Researcher: How can a nanobody grip a surface where exposed hydrocarbon, which favors burial, lies beside acidic groups, which resist losing their water? The target is a DUF2141 domain-containing protein from Hyphomicrobiales.

Target sequence: MLRTSIALAALLASVVPSAAADLSITVEGLRNRTGSLSVCLFRDSAEFPDCGASKSAIRRTVPASAAGQPIRFRDLAPGAYAVTVLHDENSDGKLDTNLLGIPKEGVGITNNRLPRFSAPTFGDARIEMPAGRRQTVTLVYW

Starting nanobody: QVQLVESGGGLVQVGGSLRLSCVVSGSDFSRITVGWYRQAPGKRREMVADIKNEGNINYAGSVKGRFTISRDNAKKTSYLQMNNVKPEDTGVYYCRLGYIIDYWGQGTQVTVSS

Here is the predicted structure of the unmutated complex.
């Protein structure tokens, strides 16, 4: 008597580790190409958007004359990130302000949802890596 | 327009106490890091204390246990309570607001005399 063996194909749910990926930031909306662009990558929501005092943020500074070339953060683990961009038109490190003390530098965040009357939150700028690995940040000037 | 105005500086005896205030206008205060820095003559400006946007507090090792930072979000005011002051605490004390762009006050002088 021939017995047909039914092979039970168990679908093994393979755990594919999410691969690290590079984040590319393209900055748009510069009112000029003088000075520098300072880009700050945050993973810790408690530090966002404070680039200057953050101990864990990863910083990139490039000439504003090189705008149009993506700014890259390499080998990022999967998860949530947020990015700030500052256009410092006078690379002497001084903050330019108008007569009312308002900063004149251009600023932006990932997702381009800079609040009009409040500080941005991490959630406003939140992107998920690796899916969000290509971002365009449009600067706002006051 | 964001403005920060420090007050409460002055002359204080070694071992004494002083309370600094920083009043912020023109910005949302409650979700932004506020900090105190100081600069002695001939030295770089250094962090004294900050309160992060989610409430974590940090102190420089040289002031921990002697200074207390606090904030009153309703008044948009930060306080630095300075207790048991030492000669090395002498300097100009600056309030900082950590938005995408740093905002600084004009500073208030603290002088510790023996």
């Amino acid at each position: 008597m021939l017995r047909t063996s039914i092979a039970l194909a168990a679908l093994l749910a393979s755990v594919v580790p999410s691969a690290a990926a590079d984040l590319s930031i393209t900055v748009e909306g510069l009112r000029n190409r003088t000075g520098s662009l300072s880009v700050c990558l945050f993973r810790d929501s408690a530090e966002f958007p404070d680039c200057g005092a953050s101990k864990s943020a990863i910083r990139r500074t490039v000439p504003a004359s090189a705008a149009g070339q993506p700014i890259r953060f390499r080998d990022l683990a999967p998860g949530a990130y947020a990015v700030t961009v500052l256009h410092d038109e006078n690379s002497d490190g001084k903050l330019d302000t108008n007569l009312l003390g308002i900063p004149k530098e251009g600023v932006g965040i990932t997702n381009n949802r800079l609040p009009r009357f409040s500080a941005p939150t991490f959630g406003d700028a939140r992107i998920e890596m690796p899916a969000g690995r290509r971002q365009t940040v449009t600067l706002v000037y006051w | 327009q964001v403005q920060l105005v420090e007050s409460g500086g002055g002359l204080v005896q070694v071992g004494g106490s002083l309370r600094l205030s920083c009043v912020v206008s023109g910005s949302d205060f409650s979700r932004i890091t506020v900090g105190w820095y100081r600069q002695a003559p001939g030295k770089r400006r250094e962090m004294v204390a900050d309160i992060k946007n989610e409430g974590n507090i940090n102190y420089a090792g040289s002031v921990k246990g002697r200074f207390t930072i606090s904030r009153d979000n309703a008044k948009k005011t930060s306080y630095l309570q300075m207790n048991n002051v030492k000669p090395e605490d002498t300097g100009v004390y600056y309030c900082r607001l950590g938005y995408i762009i740093d905002y600084w006050g004009q500073g208030t002088q603290v002088t510790v005399s023996s």

Modeller: All structures and outcomes here are computed, not measured. Numbering runs sequentially along each chain, without an antibody scheme. Mutations are always in the binder, and the residues they touch are the target's. The best design so far is the reference.

Researcher: Arg31 hydrogen-bonds to Ser118, Lys52 grazes Ala46 and Ala53, Ile100 packs against Pro49, Thr84 and Val107, and Tyr103 brushes Leu95. Should I prioritize Arg31→Ser + Lys52→Tyr + Ile100→Tyr + Tyr103→Trp?

Modeller: No, predicted binding falls, and no reliable pose emerges. Tyrosine may fit poorly in Ile100's place, but no mutation is isolated.

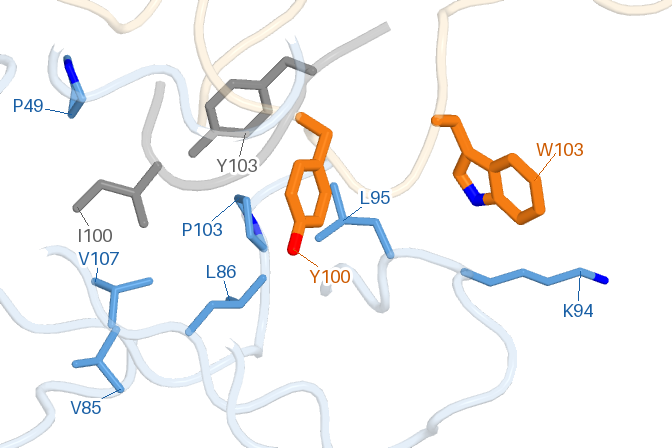
Ile100→Tyr and Tyr103→Trp overlaid on the reference pose near target Pro49, Leu95 and Val107, with old side chains gray, new ones orange and target residues blue. The close-ups each come from a single predicted structure, whose polar contacts are dashed; only those that persist from model to model count as bonds in the text.

Researcher: Asp28 in CDR1 rests on Ser118, and Ile101 in CDR3 on Leu86 and Leu95. Asp28→Pro + Ile101→Val: keep or toss?

Modeller: Keep; predicted binding improves, making this the reference. Pro28 touches Phe117 and Ser118, Val101 meets Leu86 and Glu105, and binder Tyr99 reaches Trp142. Proline plausibly suits an aromatic neighbor better than a carboxylate does, though either mutation could be responsible.

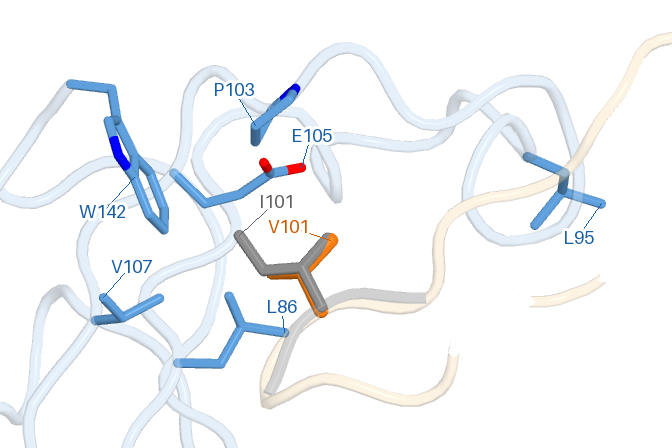
Ile101→Val near target Leu86, Leu95 and Glu105.

Researcher: Glu54 in CDR2 hydrogen-bonds to Ser45 and packs against Ala46. How does Glu54→Asp look?

Modeller: Unremarkable, with predicted binding about unchanged, so the reference stays. The shorter acid keeps Ala46 but loses the hydrogen bond, while binder Gln1 picks up Ile102. That bond seems to contribute little.

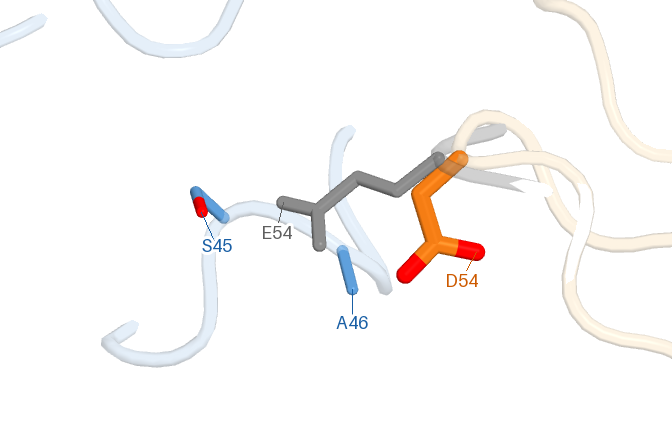
Glu54→Asp beside target Ser45 and Ala46.

Researcher: Arg96 in CDR3 forms a salt bridge with Asp50 and packs against Ala53; Tyr103 skims Trp142. Does Arg96→Lys + Tyr103→Gln weaken binding?

Modeller: Yes, greatly, in a prediction that finds no dependable pose. Lysine keeps the charge but lacks arginine's flat, multi-donor tip, which may matter, although the second mutation clouds this.

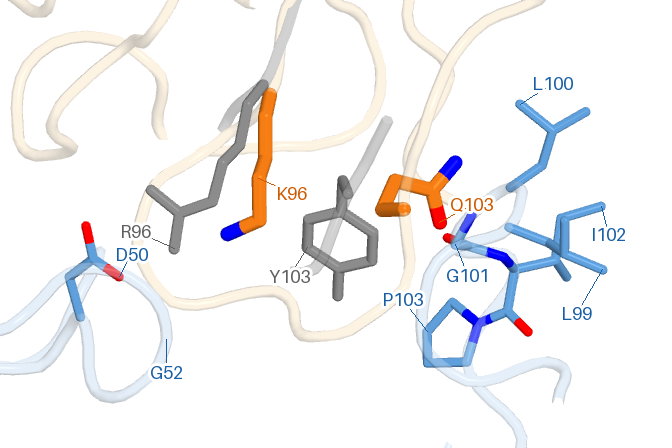
Arg96→Lys and Tyr103→Gln overlaid on the reference pose near target Asp50 and Pro103.

Researcher: Binder Asp102 sits near Asp50, Arg96's partner, and shares its charge. Is Arg96→Phe + Asp102→Ser a priority?

Modeller: No, expected binding drops sharply, and the placement is uncertain. Any relief from repulsion may be outweighed by losing the salt bridge.

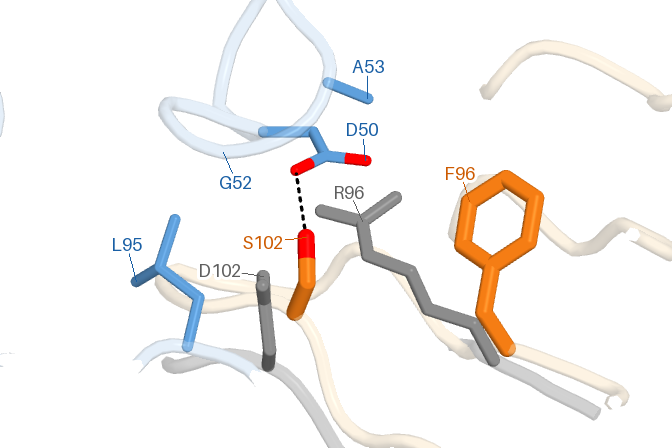
Arg96→Phe and Asp102→Ser near target Asp50 and Ala53.

Researcher: Lys52 only grazes Ala46 and Ala53, while Val101 contacts Leu86 and Glu105. Keep or toss Lys52→Gly + Val101→Ile?

Modeller: Toss; modelled binding is far worse, without a trustworthy pose. Glycine might loosen CDR2, but the contacts don't explain so large a loss.

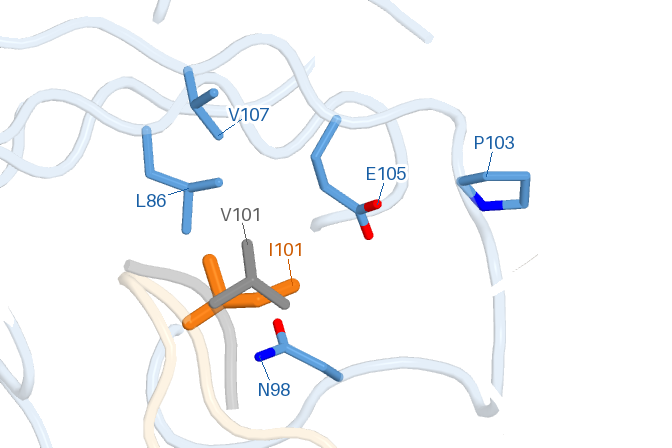
Val101→Ile near target Leu86, Glu105 and Val107.

Researcher: Gly98 in CDR3 lies just within reach of Asp50. How about Gly98→Tyr?

Modeller: Very poor: predicted binding deteriorates steeply and no pose is convincing. Perhaps the ring has no room, or the loop needs glycine's backbone freedom.

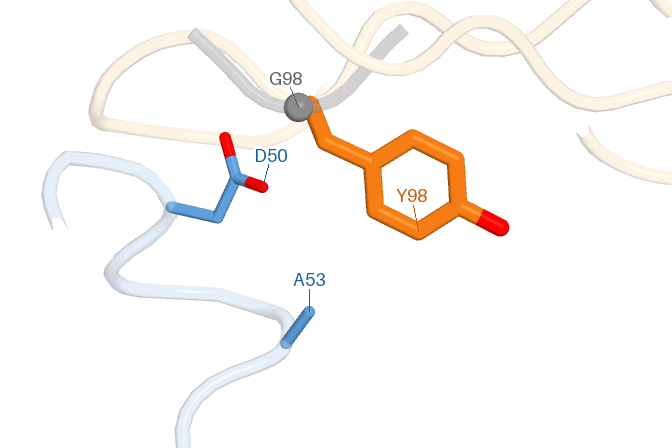
Gly98→Tyr near target Asp50 and Ala53.

Researcher: Returning to the residues against Asp50 and Leu86, does Arg96→Lys + Val101→Ile make a weaker binder?

Modeller: Yes, much weaker by prediction, again with an unresolved pose. Both lysine variants fare badly, which casts suspicion on lysine without isolating it.

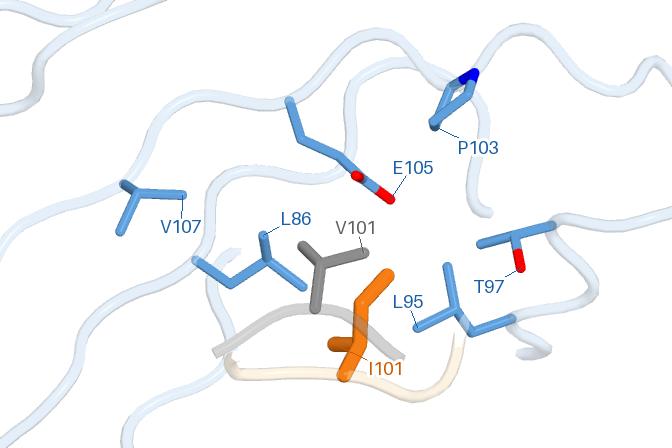
Val101→Ile among target Leu86, Leu95 and Glu105.

Researcher: Asp102 still faces the like charge of Asp50. Should I prioritize Asp102→Tyr?

Modeller: No, computed binding falls heavily, and the binder finds no settled position. Removing an apparent repulsion isn't enough: tyrosine may be too bulky, or aspartate may help shape the loop.

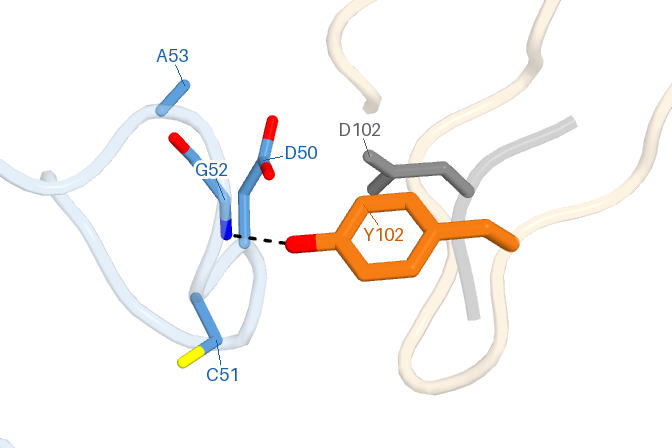
Asp102→Tyr near target Asp50, Cys51 and Gly52.

Researcher: Asn53 hydrogen-bonds to Phe48's backbone, Arg96 pairs with Asp50, Ile100 contacts Thr84 and Val107, and Tyr103 skims Trp142. Asn53→Asp + Arg96→Glu + Ile100→Asp + Tyr103→Glu: keep or toss?

Modeller: Toss; predicted binding is far worse, with no credible pose. The added acids probably repel an already acidic site and put charge against hydrocarbon.

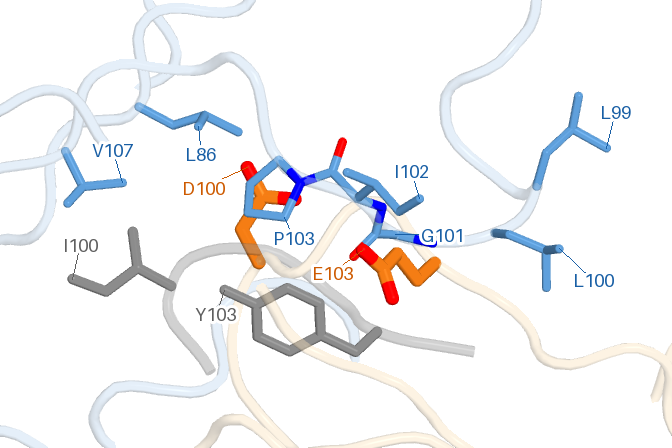
Ile100→Asp and Tyr103→Glu overlaid on the reference pose near target Leu86, Pro103 and Val107.

Researcher: Arg31 in CDR1 now only brushes Ser118, Ala119 and Thr121. How does Arg31→Gly look?

Modeller: Promising: predicted binding improves, and this becomes the reference. Gly31 just grazes Ala119. Binder Lys52 gains a hydrogen bond to Ala46's backbone, while Asn53 loses its bond to Phe48, and Glu54 and Tyr99 lose some packing. Shedding a long, underused side chain may let the loops resettle.

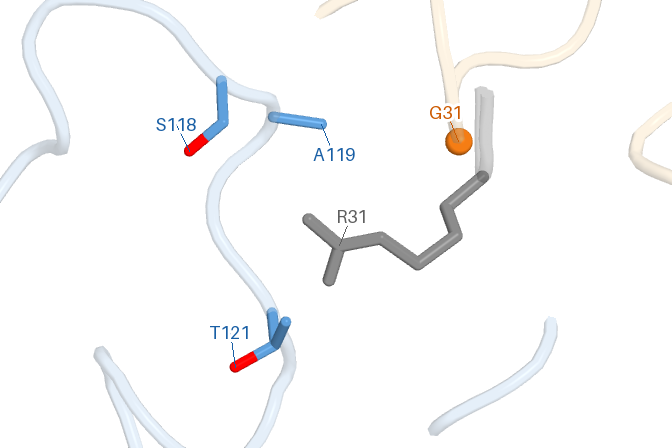
Arg31→Gly beside target Ser118, Ala119 and Thr121.

Researcher: Ser30 grazes Ala119, Ile32 packs against it, Val101 contacts Leu86 and Glu105, and Tyr103 now rests on Pro103. Does Ser30→Val + Ile32→Tyr + Val101→Ile + Tyr103→Arg weaken binding?

Modeller: No, it is predicted to strengthen it, giving a new reference in a shifted pose. Val30 touches Ser118 and makes a backbone hydrogen bond with Ala119. Tyr32 spans Pro49, Ala119 and Pro120, Ile101 meets Leu86, and Arg103 forms salt bridges with Asp88 and Glu105. Binder Tyr99 leaves Pro120 for Val107 and a hydrogen bond to Trp142. A ring against prolines and a cation against acids both make sense, but their shares are unknown.

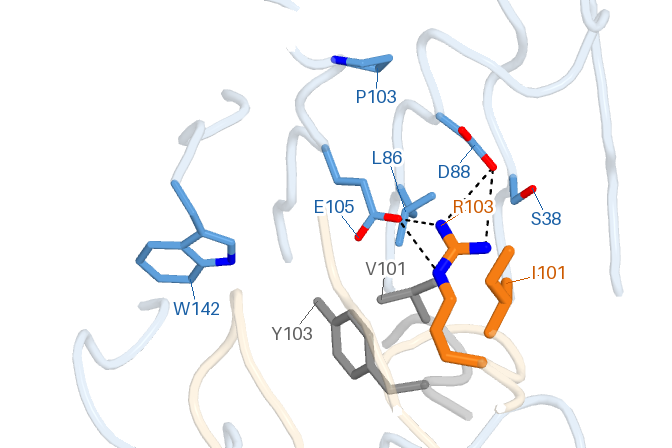
Val101→Ile and Tyr103→Arg near target Leu86, Asp88 and Glu105.

Researcher: Glu54 now has no steady partner, while Tyr99 packs against Leu86 and Val107 and bonds to Trp142. Should I prioritize Glu54→Asp + Tyr99→Ser?

Modeller: Yes, predicted binding rises, so this becomes the reference. The pose shifts again: Asp54 touches Ala46, and Ser99 barely reaches Pro49 and Asp50. Binder Asn53 gains hydrogen bonds to the backbone of Ser45 and Ala46, while Val30 loses its contacts. The smaller side chains may let CDR2 sit closer. Glu54→Asp alone made little difference earlier, but on another background, so credit remains uncertain.

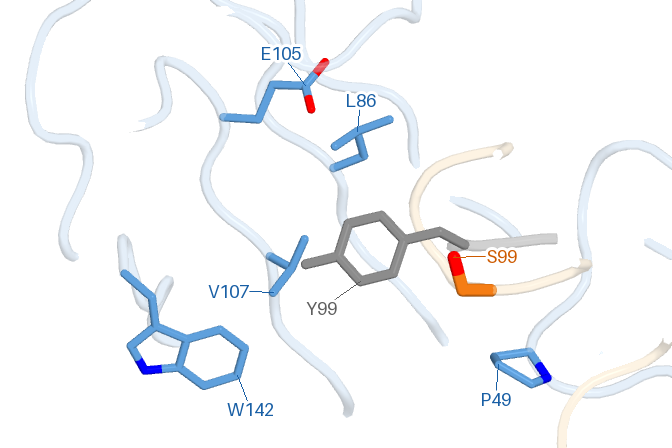
Tyr99→Ser near target Pro49, Leu86, Val107 and Trp142.

Researcher: Asp54 touches Ala46, Arg96 pairs with Asp50, Ser99 grazes Pro49 and Asp50, and Ile101 packs against Leu86, Glu105 and Val107. Keep or toss Asp54→Asn + Arg96→Ile + Ser99→Ile + Ile101→Tyr?

Modeller: Toss; expected binding worsens greatly, and no pose is reliable. The lost salt bridge and crowding in CDR3 are both plausible causes.

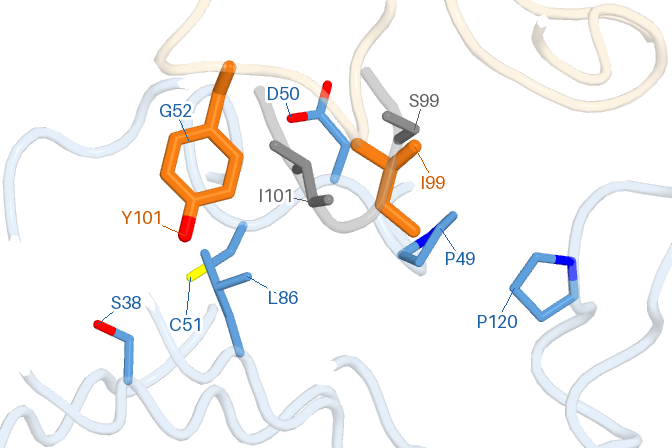
Ser99→Ile and Ile101→Tyr overlaid on the reference pose near target Pro49, Asp50 and Leu86.

Researcher: How does Arg96→Tyr look by itself, opposite Asp50?

Modeller: Very poor: predicted binding is far weaker. Tyr96 hydrogen-bonds to Asp50 and packs against it and Ala53. Binder Val30 regains its bond to Ala119, and Asn53 loses its bond to Ala46. A neutral donor apparently cannot replace the salt bridge, and the lysine variants hint that charge alone won't either.

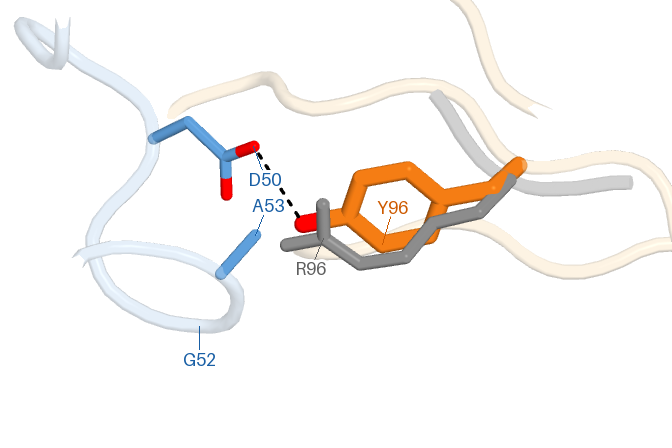
Arg96→Tyr beside target Asp50, Gly52 and Ala53.

Researcher: With Arg96 bridging to Asp50 and Ser99 lightly touching it and Pro49, does Arg96→Met + Ser99→Tyr weaken binding?

Modeller: Yes, severely in the model, which offers no firm pose. Earlier references tolerate Tyr99, so uncharged methionine is the likelier cause.

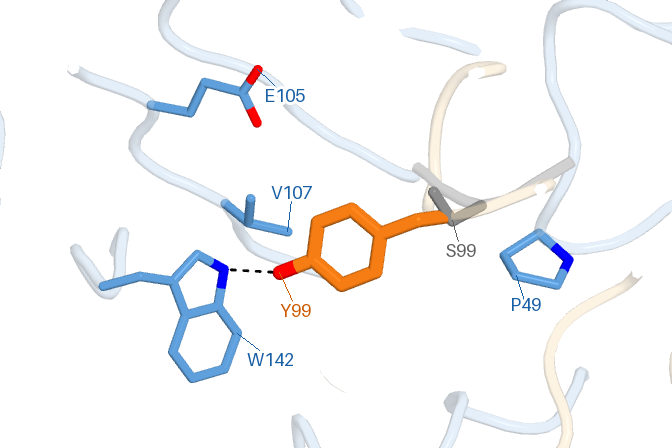
Ser99→Tyr near target Pro49, Val107 and Trp142.

Researcher: Ile101 lies against Leu86, Glu105 and Val107. Should I prioritize Ile101→Ser?

Modeller: No, predicted binding falls sharply, leaving the pose in doubt. Small, polar serine probably leaves this hydrophobic patch uncovered.

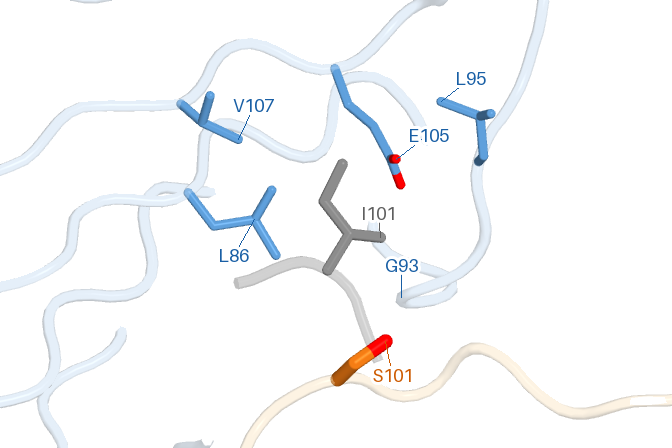
Ile101→Ser overlaid on the reference pose near target Leu86, Glu105 and Val107.

Researcher: Which design is best overall?

Modeller: The one carrying Asp28→Pro + Ser30→Val + Arg31→Gly + Ile32→Tyr + Glu54→Asp + Tyr99→Ser + Tyr103→Arg, with Ile101 restored. It has a confidently modelled interface and is predicted to bind far better than the start.

Final sequence: QVQLVESGGGLVQVGGSLRLSCVVSGSPFVGYTVGWYRQAPGKRREMVADIKNDGNINYAGSVKGRFTISRDNAKKTSYLQMNNVKPEDTGVYYCRLGSIIDRWGQGTQVTVSS

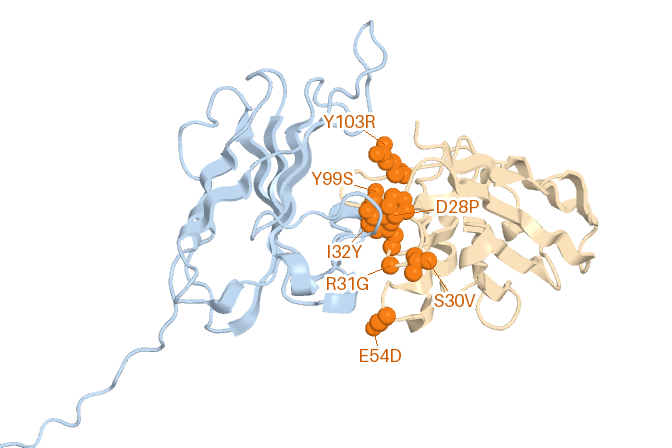
The final complex, with target pale blue, binder pale orange and side chains that differ from the start as orange spheres.

Researcher: What does this target want from a binder?

Modeller: The predictions favor Arg96 opposite target Asp50, with branched hydrophobic side chains at binder positions 100 and 101 covering the patch around target Thr84, Leu86 and Val107. Binder Tyr32 lies against Pro49, Ala119 and Pro120, Pro28 against Ser118, and Asn53 offers its amide to the backbone of Ser45, Ala46 and Phe48. Arg103's salt bridges are not among the final main contacts, so its role is less certain.

They also favor glycine at binder position 31 and, more tentatively, small residues at 54 and 99. They disfavor replacing Arg96, putting tyrosine at 98 or 102, placing serine at 101, and loading this acidic site with further acids.